Researcher: The starting design is an 83-residue minibinder against a DNA ligase D 3'-phosphoesterase domain-containing protein from Rubrobacteraceae.

Target: MRRRSRRGATVRVPRFVVQEHYATSHHFDLRLERDGALVSWAVPKGMPEDPTKNRLAIRVDDHDLSHLIVEDGTPVEGVPGAVKKSIWDGGTYEAEEFGEDMVIVTFNGRRLKGKYSIFRAGKNWLVHKMKQGA

Starting binder: QESRRERRAKRLVRRFQRRLLRALKRAKRRFKGNRRKLKRIGRRVFKRYLRFQKENIEPFDFLLAPDYNFDPELNDLLFTFIA

Co-folded model of the target and the binder:
């Protein structure tokens, strides 16, 4: 086994998850495995699927790694087919930048594929899906 | 009056973003193929944006509104420079 990176990578390619919640309000959480924890944002309207419109991201406290697989199948009253908490997407990612104000990653998920930027914009953050070949 | 001030701030933000976008387009042409220089320019432009927000936008809550996202073209080009 060969150690190559000093920037948080060790042996494994880091994982990500997007969790979907149906609590008081419908929302999503994005979590990126980094240095033994999950760097996390709430993404109220979900991840962008279109390079022309960014999504609000609210930085929240790091979560422990158990949250990569946490689900809650309890049905939600008044919302047929919805459960309290589910995994919307998951997989691995590669980081090109991972700083305090800016994260640039390539997702290799079931739904999320390609390059995204997650960056500070004032007191909150924005998530941008980048165009291919731009 | 509140609406007037907000509209003026929105115009200022859009004008600033267009200026940054033009600067990045010029840099892309001038330094085509020089990834290290383009990356350095991209990081410098990002820092200017953060300062602009702190100095001119943070008193207003409109950053949370969809209308005040980074210009999608600016976002794409800027983070292409940095990546």
């Amino acid at each position: 086994m060969r150690r190559r990176s000093r920037r948080g990578a060790t042996v494994r390619v880091p994982r990500f998850v997007v969790q979907e919640h149906y609590a008081t309000s419908h929302h999503f959480d994005l979590r990126l495995e980094r240095d033994g924890a999950l760097v996390s944002w709430a993404v109220p309207k979900g991840m962008p699927e279109d390079p022309t419109k960014n999504r609000l991201a609210i930085r929240v406290d790091d979560h422990d790694l158990s949250h990569l697989i946490v689900e809650d199948g309890t049905p939600v009253e008044g919302v047929p087919g919805a459960v309290k908490k589910s995994i919307w997407d998951g997989g691995t990612y590669e980081a090109e930048e991972f700083g305090e104000d800016m994260v640039i990653v390539t997702f290799n998920g079931r739904r999320l594929k390609g390059k995204y930027s997650i960056f500070r914009a004032g007191k909150n953050w924005l998530v941008h899906k980048m165009k291919q070949g731009a | 009056q509140e609406s007037r001030r907000e509209r003026r701030a929105k115009r200022l933000v859009r004008r600033f973003q267009r200026r940054l976008l033009r600067a990045l387009k010029r840099a892309k042409r001038r330094f085509k193929g020089n990834r290290r220089k383009l990356k350095r320019i991209g990081r410098r432009v990002f820092k200017r944006y953060l300062r602009f927000q702190k100095e001119n936008i943070e008193p207003f809550d409109f950053l949370l509104a969809p209308d005040y996202n980074f210009d999608p073209e600016l976002n794409d080009l800027l983070f292409t420079f940095i990546a």

How does the binder sit?

Modeller: The structures are computed rather than measured, so every effect on binding is a prediction. The binder mainly uses helices 2 and 4. On helix 2, R43 forms a salt bridge with target E97, and F46 rests against target D101, M102 and F119. On helix 4, F79 covers target M102, I104, S117, F119 and M130, with I82 alongside, while D76 hydrogen-bonds to the backbone of target K131.

Researcher: Tell me plainly whether N75F, in binder helix 4, helps or harms binding.

Modeller: It helps, by prediction. The asparagine lies against target F119 and H128. Phenylalanine keeps only F119, and binder P66 gains contact with target L126. An aromatic ring plausibly suits the nonpolar F119 better than an amide does. This variant becomes the reference, the design that new replacements are made in and compared with.

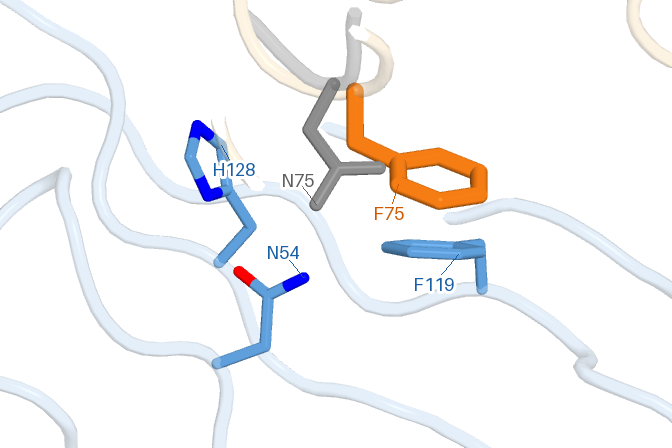
N75F near target N54, F119 and H128, with the old side chain gray, the new one orange and target residues blue. Dashes in these pictures mark polar contacts in a single prediction; some don't hold up in repeat predictions, and the text doesn't count them.

Researcher: Could A83Q, at the binder's C-terminus, boost affinity?

Modeller: No, it likely reduces predicted binding. Glutamine adds a hydrogen bond to target K115 but gives up alanine's contact with target I104, and binder P66 leaves target L126. Here the bond may not repay the lost packing. The reference stays.

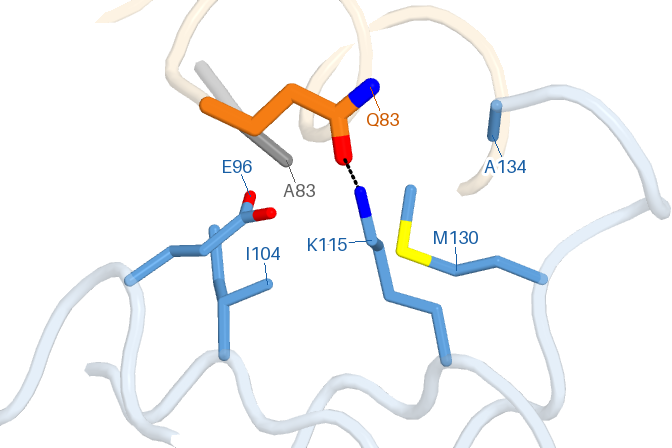
A83Q beside target E96, I104 and K115.

Researcher: How would you describe the impact of D76T, in helix 4?

Modeller: Strongly negative, as modelled. In the reference, aspartate hydrogen-bonds to target H128 and the backbone of target K131. With threonine, the binder cannot be placed reliably. A neutral, branched side chain probably cannot reproduce the carboxylate's bonds, and D76 stays.

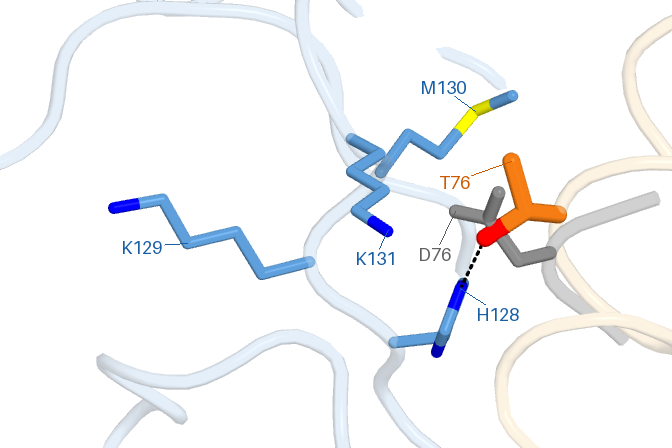
D76T beside target H128, M130 and K131.

Researcher: What do P72L and T80E, both in helix 4, do to binding?

Modeller: They weaken predicted binding, and neither is kept. Leucine meets target T52 as proline does, and position 80 still only grazes the target. Binder Q53 gains a hydrogen bond to the target G122 backbone, while binder D76 loses its bond to target K131. That loss may matter, but I cannot assign it to either replacement.

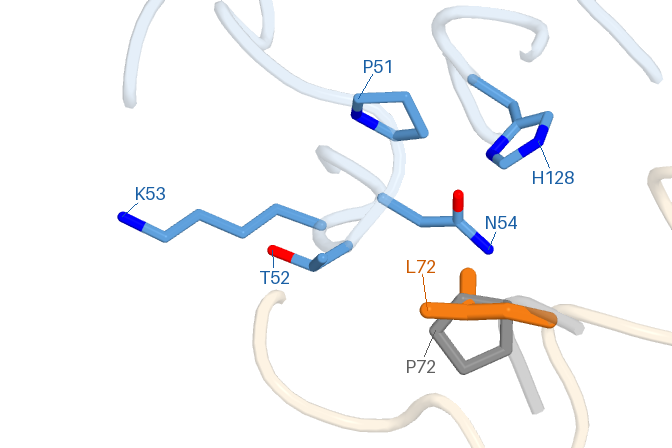
P72L beside target P51, T52, K53 and N54.

Researcher: Does Q17L, in helix 1, help or harm?

Modeller: Neither, really, in the prediction. Neither side chain has a lasting contact with the target, which fits the lack of effect. The reference is unchanged.

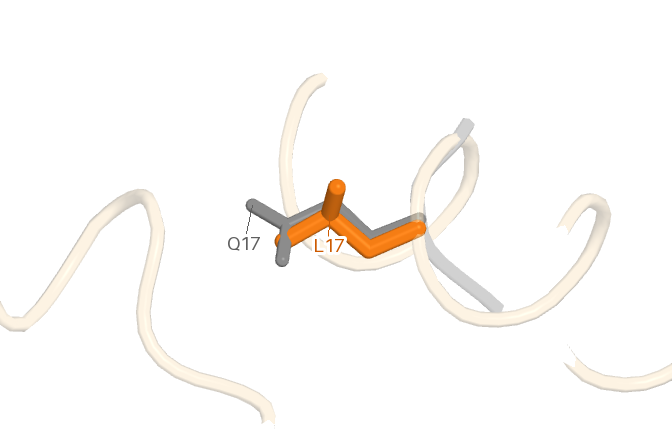
Q17L, with no target residue near enough to draw.

Researcher: Could Q53T, in helix 2, boost binding?

Modeller: Yes, it is predicted to. Glutamine only brushes target A121 and G122, whereas threonine settles against A121 and hydrogen-bonds to the G122 backbone. Binder D67 also gains a salt bridge with target K45. The shorter polar side chain seems to fit better where this target strand turns into a loop. Q53T joins the reference.

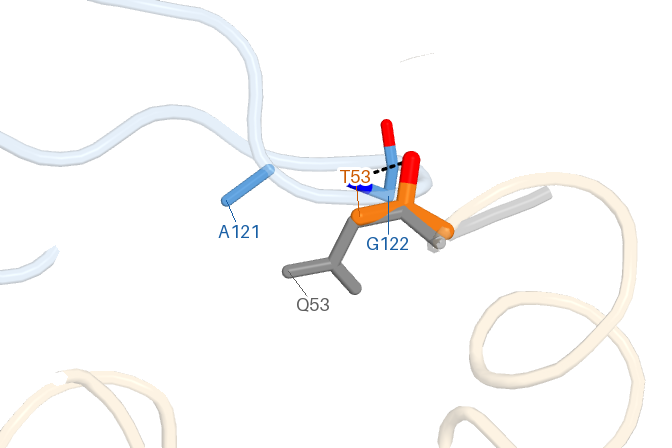
Q53T beside target A121 and G122.

Researcher: What is the impact of Y49A, in the same helix?

Modeller: Negative, the prediction says. Tyrosine rests on target A121, and alanine loses that contact. Binder T53 also loses its hold on target A121 and G122, and binder E58 leaves target K123. The large ring may help seat this whole stretch, and it stays.

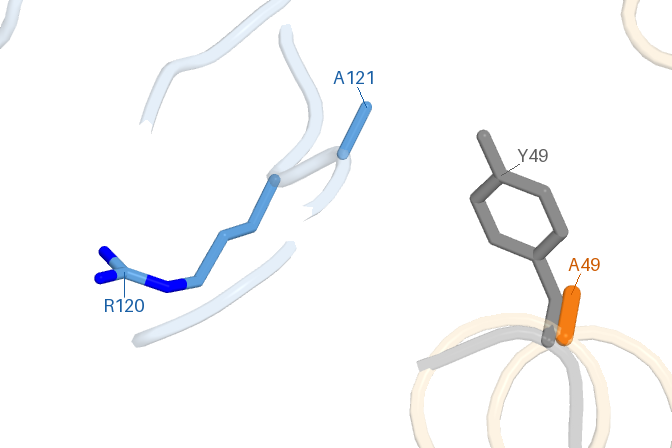
Y49A beside target R120 and A121.

Researcher: What do P72Y, T80S and A83R do together?

Modeller: They weaken modelled binding. Tyrosine meets target P51 and T52 instead of T52 and N54, serine remains peripheral, and arginine gives up alanine's packing with target I104. Binder F75 gains target H128, but binder P66 leaves target L126, and salt bridges from binder K39 and D67 to target E97 and K45 disappear. No single cause is isolated, and all three are dropped.

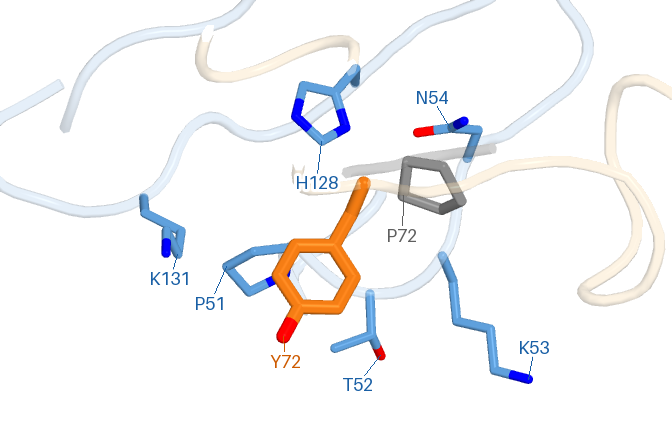
P72Y beside target P51, T52 and N54.

Researcher: Tell me whether N69D, in the loop before helix 4, helps or harms when paired with A83Q.

Modeller: The pair helps predicted binding, and both enter the reference. Glutamine again trades target I104 for a hydrogen bond to target K115, while position 69 has no stable contact before or after. A83Q alone hurts an earlier reference, so N69D or the changed background may make the difference. A negative charge could suit the target's lysine-rich surface, but these contacts do not explain the gain.

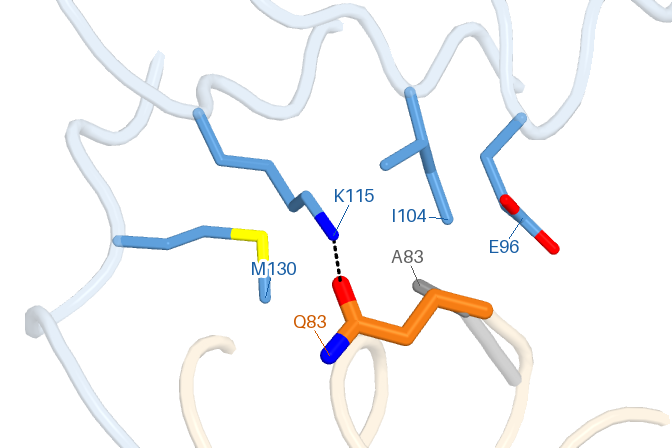
A83Q near target E96, I104, K115 and M130.

Researcher: Could E58D, D67L and D71E together raise affinity?

Modeller: No, computed binding falls sharply. In helix 3, the shorter D58 loses glutamate's contacts with target G122 and K123. In the loop, leucine cannot keep the salt bridge to target K45, and E71 loses a faint contact with target N54. Binder P66 also leaves target L56 and L126, and binder F70 loses its backbone hydrogen bond to target N54. New packing by binder Y68 and F75 apparently cannot compensate. The reference stands.

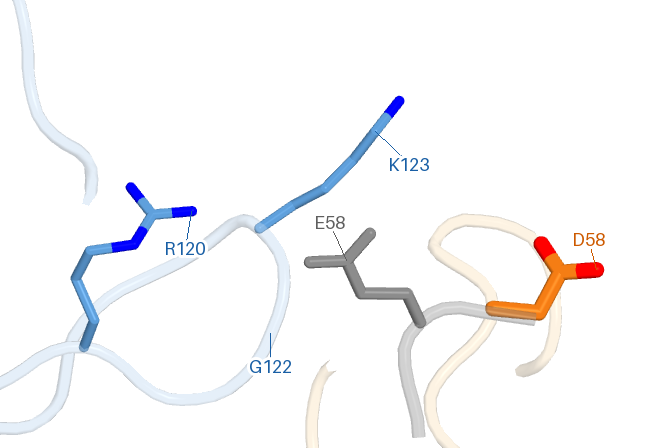
E58D beside target R120, G122 and K123.

Researcher: How would you describe the impact of P72T with D76M?

Modeller: Very negative, by prediction, so both are discarded. No dependable bound arrangement emerges. Proline's contact with target T52 may count, but methionine's inability to replace aspartate's hydrogen bonds to target H128 and K131 is the likelier cause, given D76T.

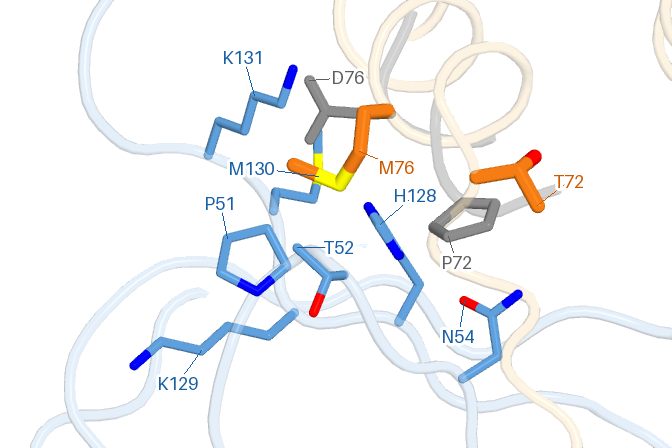
D76M and P72T laid onto the earlier design's pose, near target T52, H128 and K131.

Researcher: What does Y49L do to binding?

Modeller: It greatly weakens predicted binding. Tyrosine lies against target A121, while the leucine variant has no trustworthy placement. Together with Y49A, this suggests the site needs tyrosine's shape or hydroxyl, beyond simple hydrophobicity. Y49 stays.

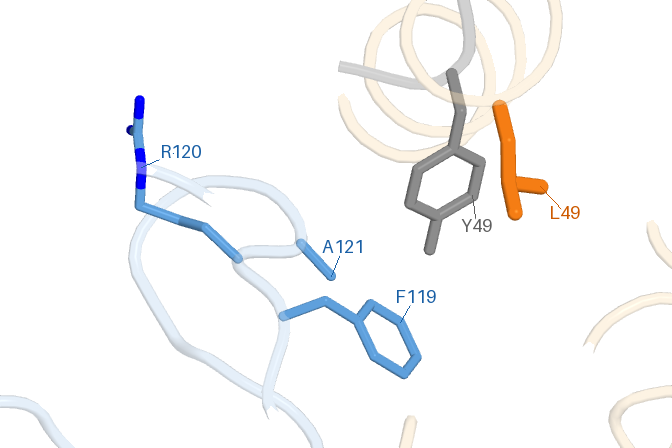
Y49L beside target F119, R120 and A121.

Researcher: Do K37A in helix 2 and D61N in helix 3 help or harm?

Modeller: Neither, really; expected binding stays level. Position 37 is off the interface either way. N61 packs more closely against target K123, and binder P72 gains target N54, but binder T53 loses its hydrogen bond to target G122. These shifts may cancel, and the pair is not adopted.

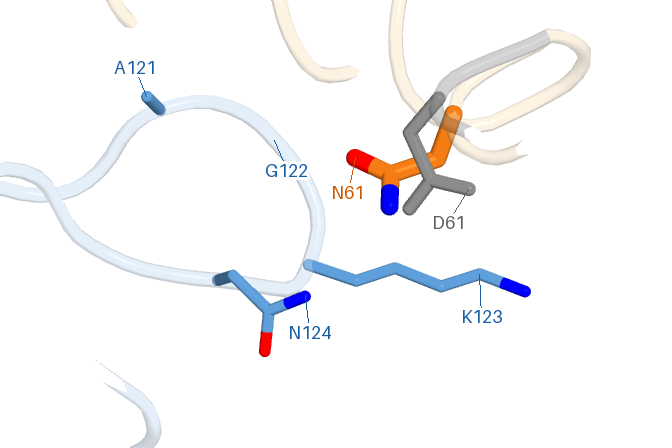
D61N beside target G122, K123 and N124.

Researcher: Could R43T, E58T and D61E improve binding?

Modeller: No, they are predicted to reduce it greatly. E61 gains a salt bridge with target K123, but T43 loses the one with target E97, and T58 loses target G122 and K123. Binder I57, F60 and F75 gain packing while binder P66 loses it. A new salt bridge need not outweigh losses elsewhere. None is carried forward.

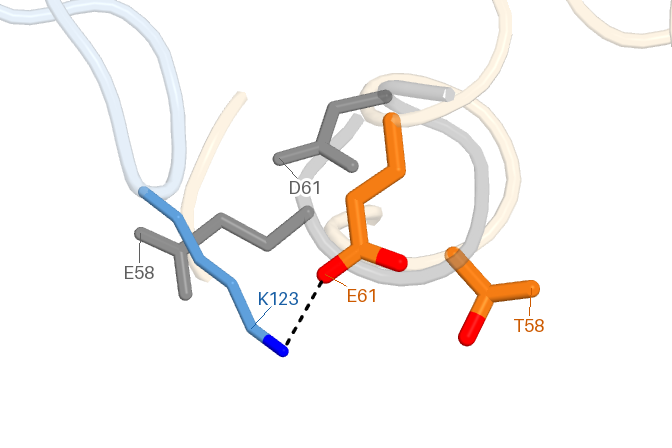
E58T and D61E near target K123, with the old binder laid onto the new pose.

Researcher: What is the impact of F46I, L50V and D67L?

Modeller: Severely negative, as computed, and the reference holds. There, F46 covers target D101, M102 and F119, L50 meets target D101 and R120, and D67 pairs with target K45. The variant finds no reliable pose. Smaller, beta-branched residues may fill the site poorly and destabilize helix 2, though the lost charge could also contribute.

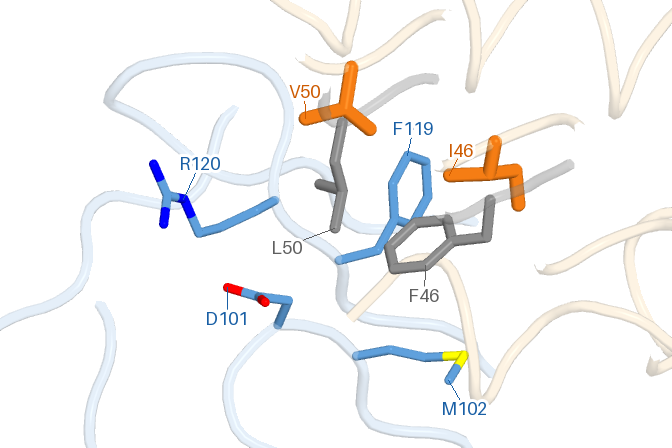
F46I and L50V laid onto the earlier design's pose, near target D101, M102, F119 and R120.

Researcher: What does F70L, in the binder's loop, do?

Modeller: It weakens predicted binding. The backbone hydrogen bond to target N54 survives, as does contact with target L126, but leucine misses target A121. Binder L64 gains target L56, while binder P66 leaves target L56 and L126. The ring probably spans this surface better, and F70 stays.

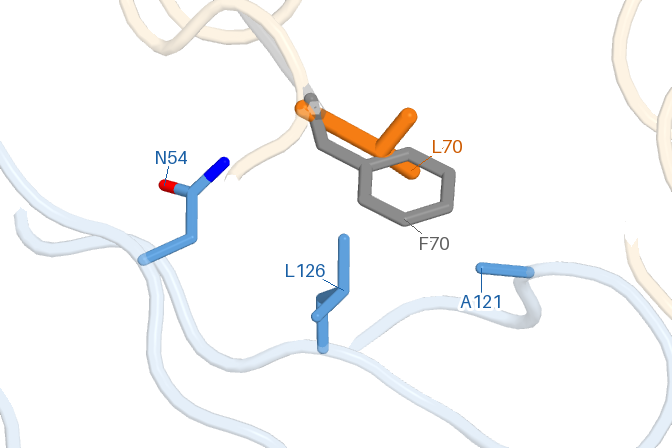
F70L beside target N54, A121 and L126.

Researcher: Tell me plainly whether Q17L, D61N and P66Q together help or harm.

Modeller: They help, by prediction, and all three join the reference. L17 stays off the target. N61 lies against target K123 and hydrogen-bonds to its backbone, something an amide can do as a donor. Q66, in helix 3, gives up proline's packing with target L56 and L126. Binder Y49 now meets target F119 and bonds to the target R120 backbone, and binder I57 gains target G122, while binder L50, T53 and E58 shed contacts. The binder may be reseating slightly. Q17L alone and D61N with K37A look neutral, so P66Q or the combination may be responsible.

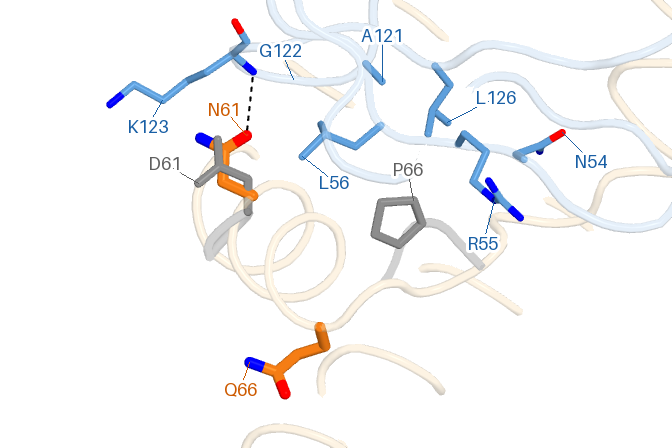
D61N and P66Q near target L56, K123 and L126.

Researcher: Could Y49D, D76N and I82W boost affinity?

Modeller: No, modelled binding drops steeply, with no credible pose. Y49D removes the ring against target F119, D76N neutralizes the partner of target H128 and K131, and tryptophan may crowd isoleucine's site on target E97, M102 and I104. Any of them could contribute, and none is kept.

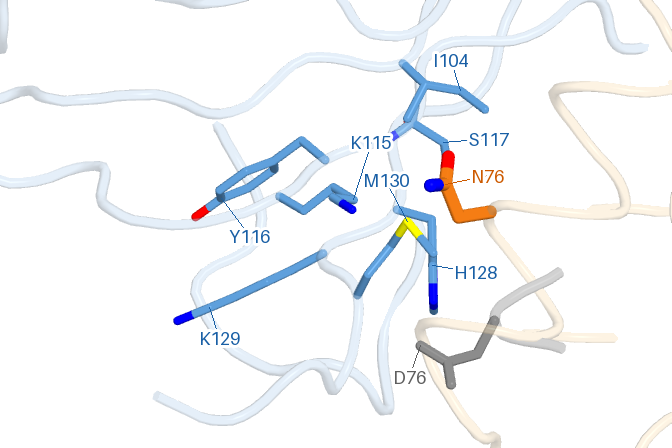
D76N laid onto the earlier design's pose, near target S117, H128, K129 and M130.

Researcher: How would you describe the impact of F79L, in helix 4?

Modeller: Negative, in the prediction. Leucine keeps target M102, S117, F119 and M130 but loses I104. Binder K39 and I82 also let go of target E97, although binder L64 gains target L56. Phenylalanine seems to cover this largely hydrophobic face of the target's strands more fully, and it stays.

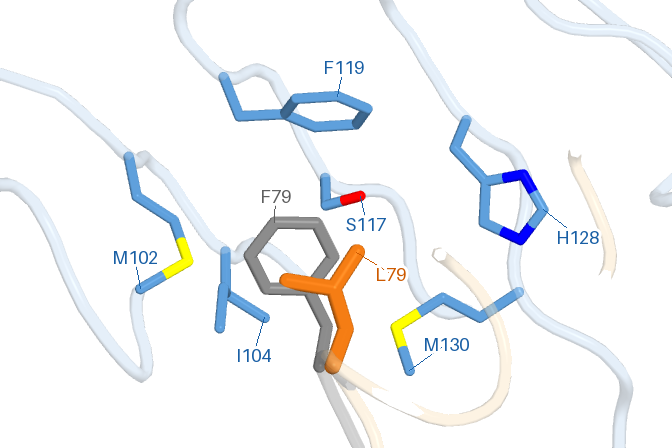
F79L among target M102, I104, S117, F119 and M130.

Researcher: Which design is best overall?

Modeller: The one carrying Q17L, Q53T, D61N, P66Q, N69D, N75F and A83Q. It is predicted to bind far better than the start, with a confidently modelled interface.

Its sequence is: QESRRERRAKRLVRRFLRRLLRALKRAKRRFKGNRRKLKRIGRRVFKRYLRFTKENIEPFNFLLAQDYDFDPELFDLLFTFIQ

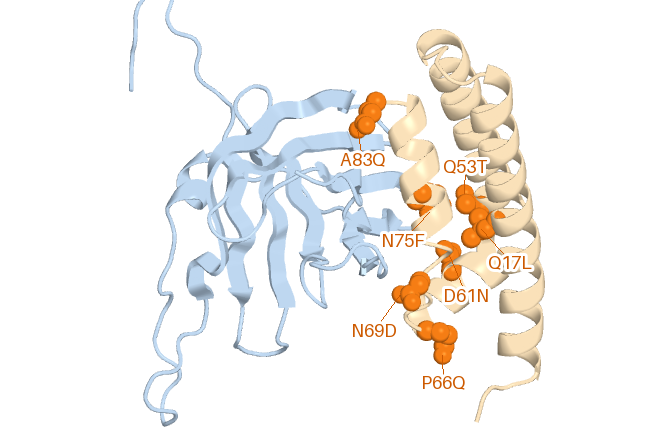
The whole final complex, with the target pale blue, the binder pale orange and side chains that differ from the start as orange spheres.

Researcher: What does this target want from a binder?

Modeller: The predictions favor large nonpolar side chains over target M102, I104 and F119, supplied by binder F46, F75, F79 and I82. They also favor aspartate at binder 76 for target H128 and K131, tyrosine at 49 and a compact threonine at 53 near target F119 to G122, and phenylalanine at 70 against target L126.

Around that core, the best model matches charges. Binder K39 and R43 pair with target E97, binder D67 with target K45, and binder D69, in this final structure, with target K53. Binder N61 and Q83 offer amides to target K123 and K115, though both appear in improvements only alongside other replacements.

The predictions argue against replacing binder D76, swapping the rings at 49, 70 or 79 for smaller aliphatic side chains, and combining changes that strip away the salt bridges at the rim.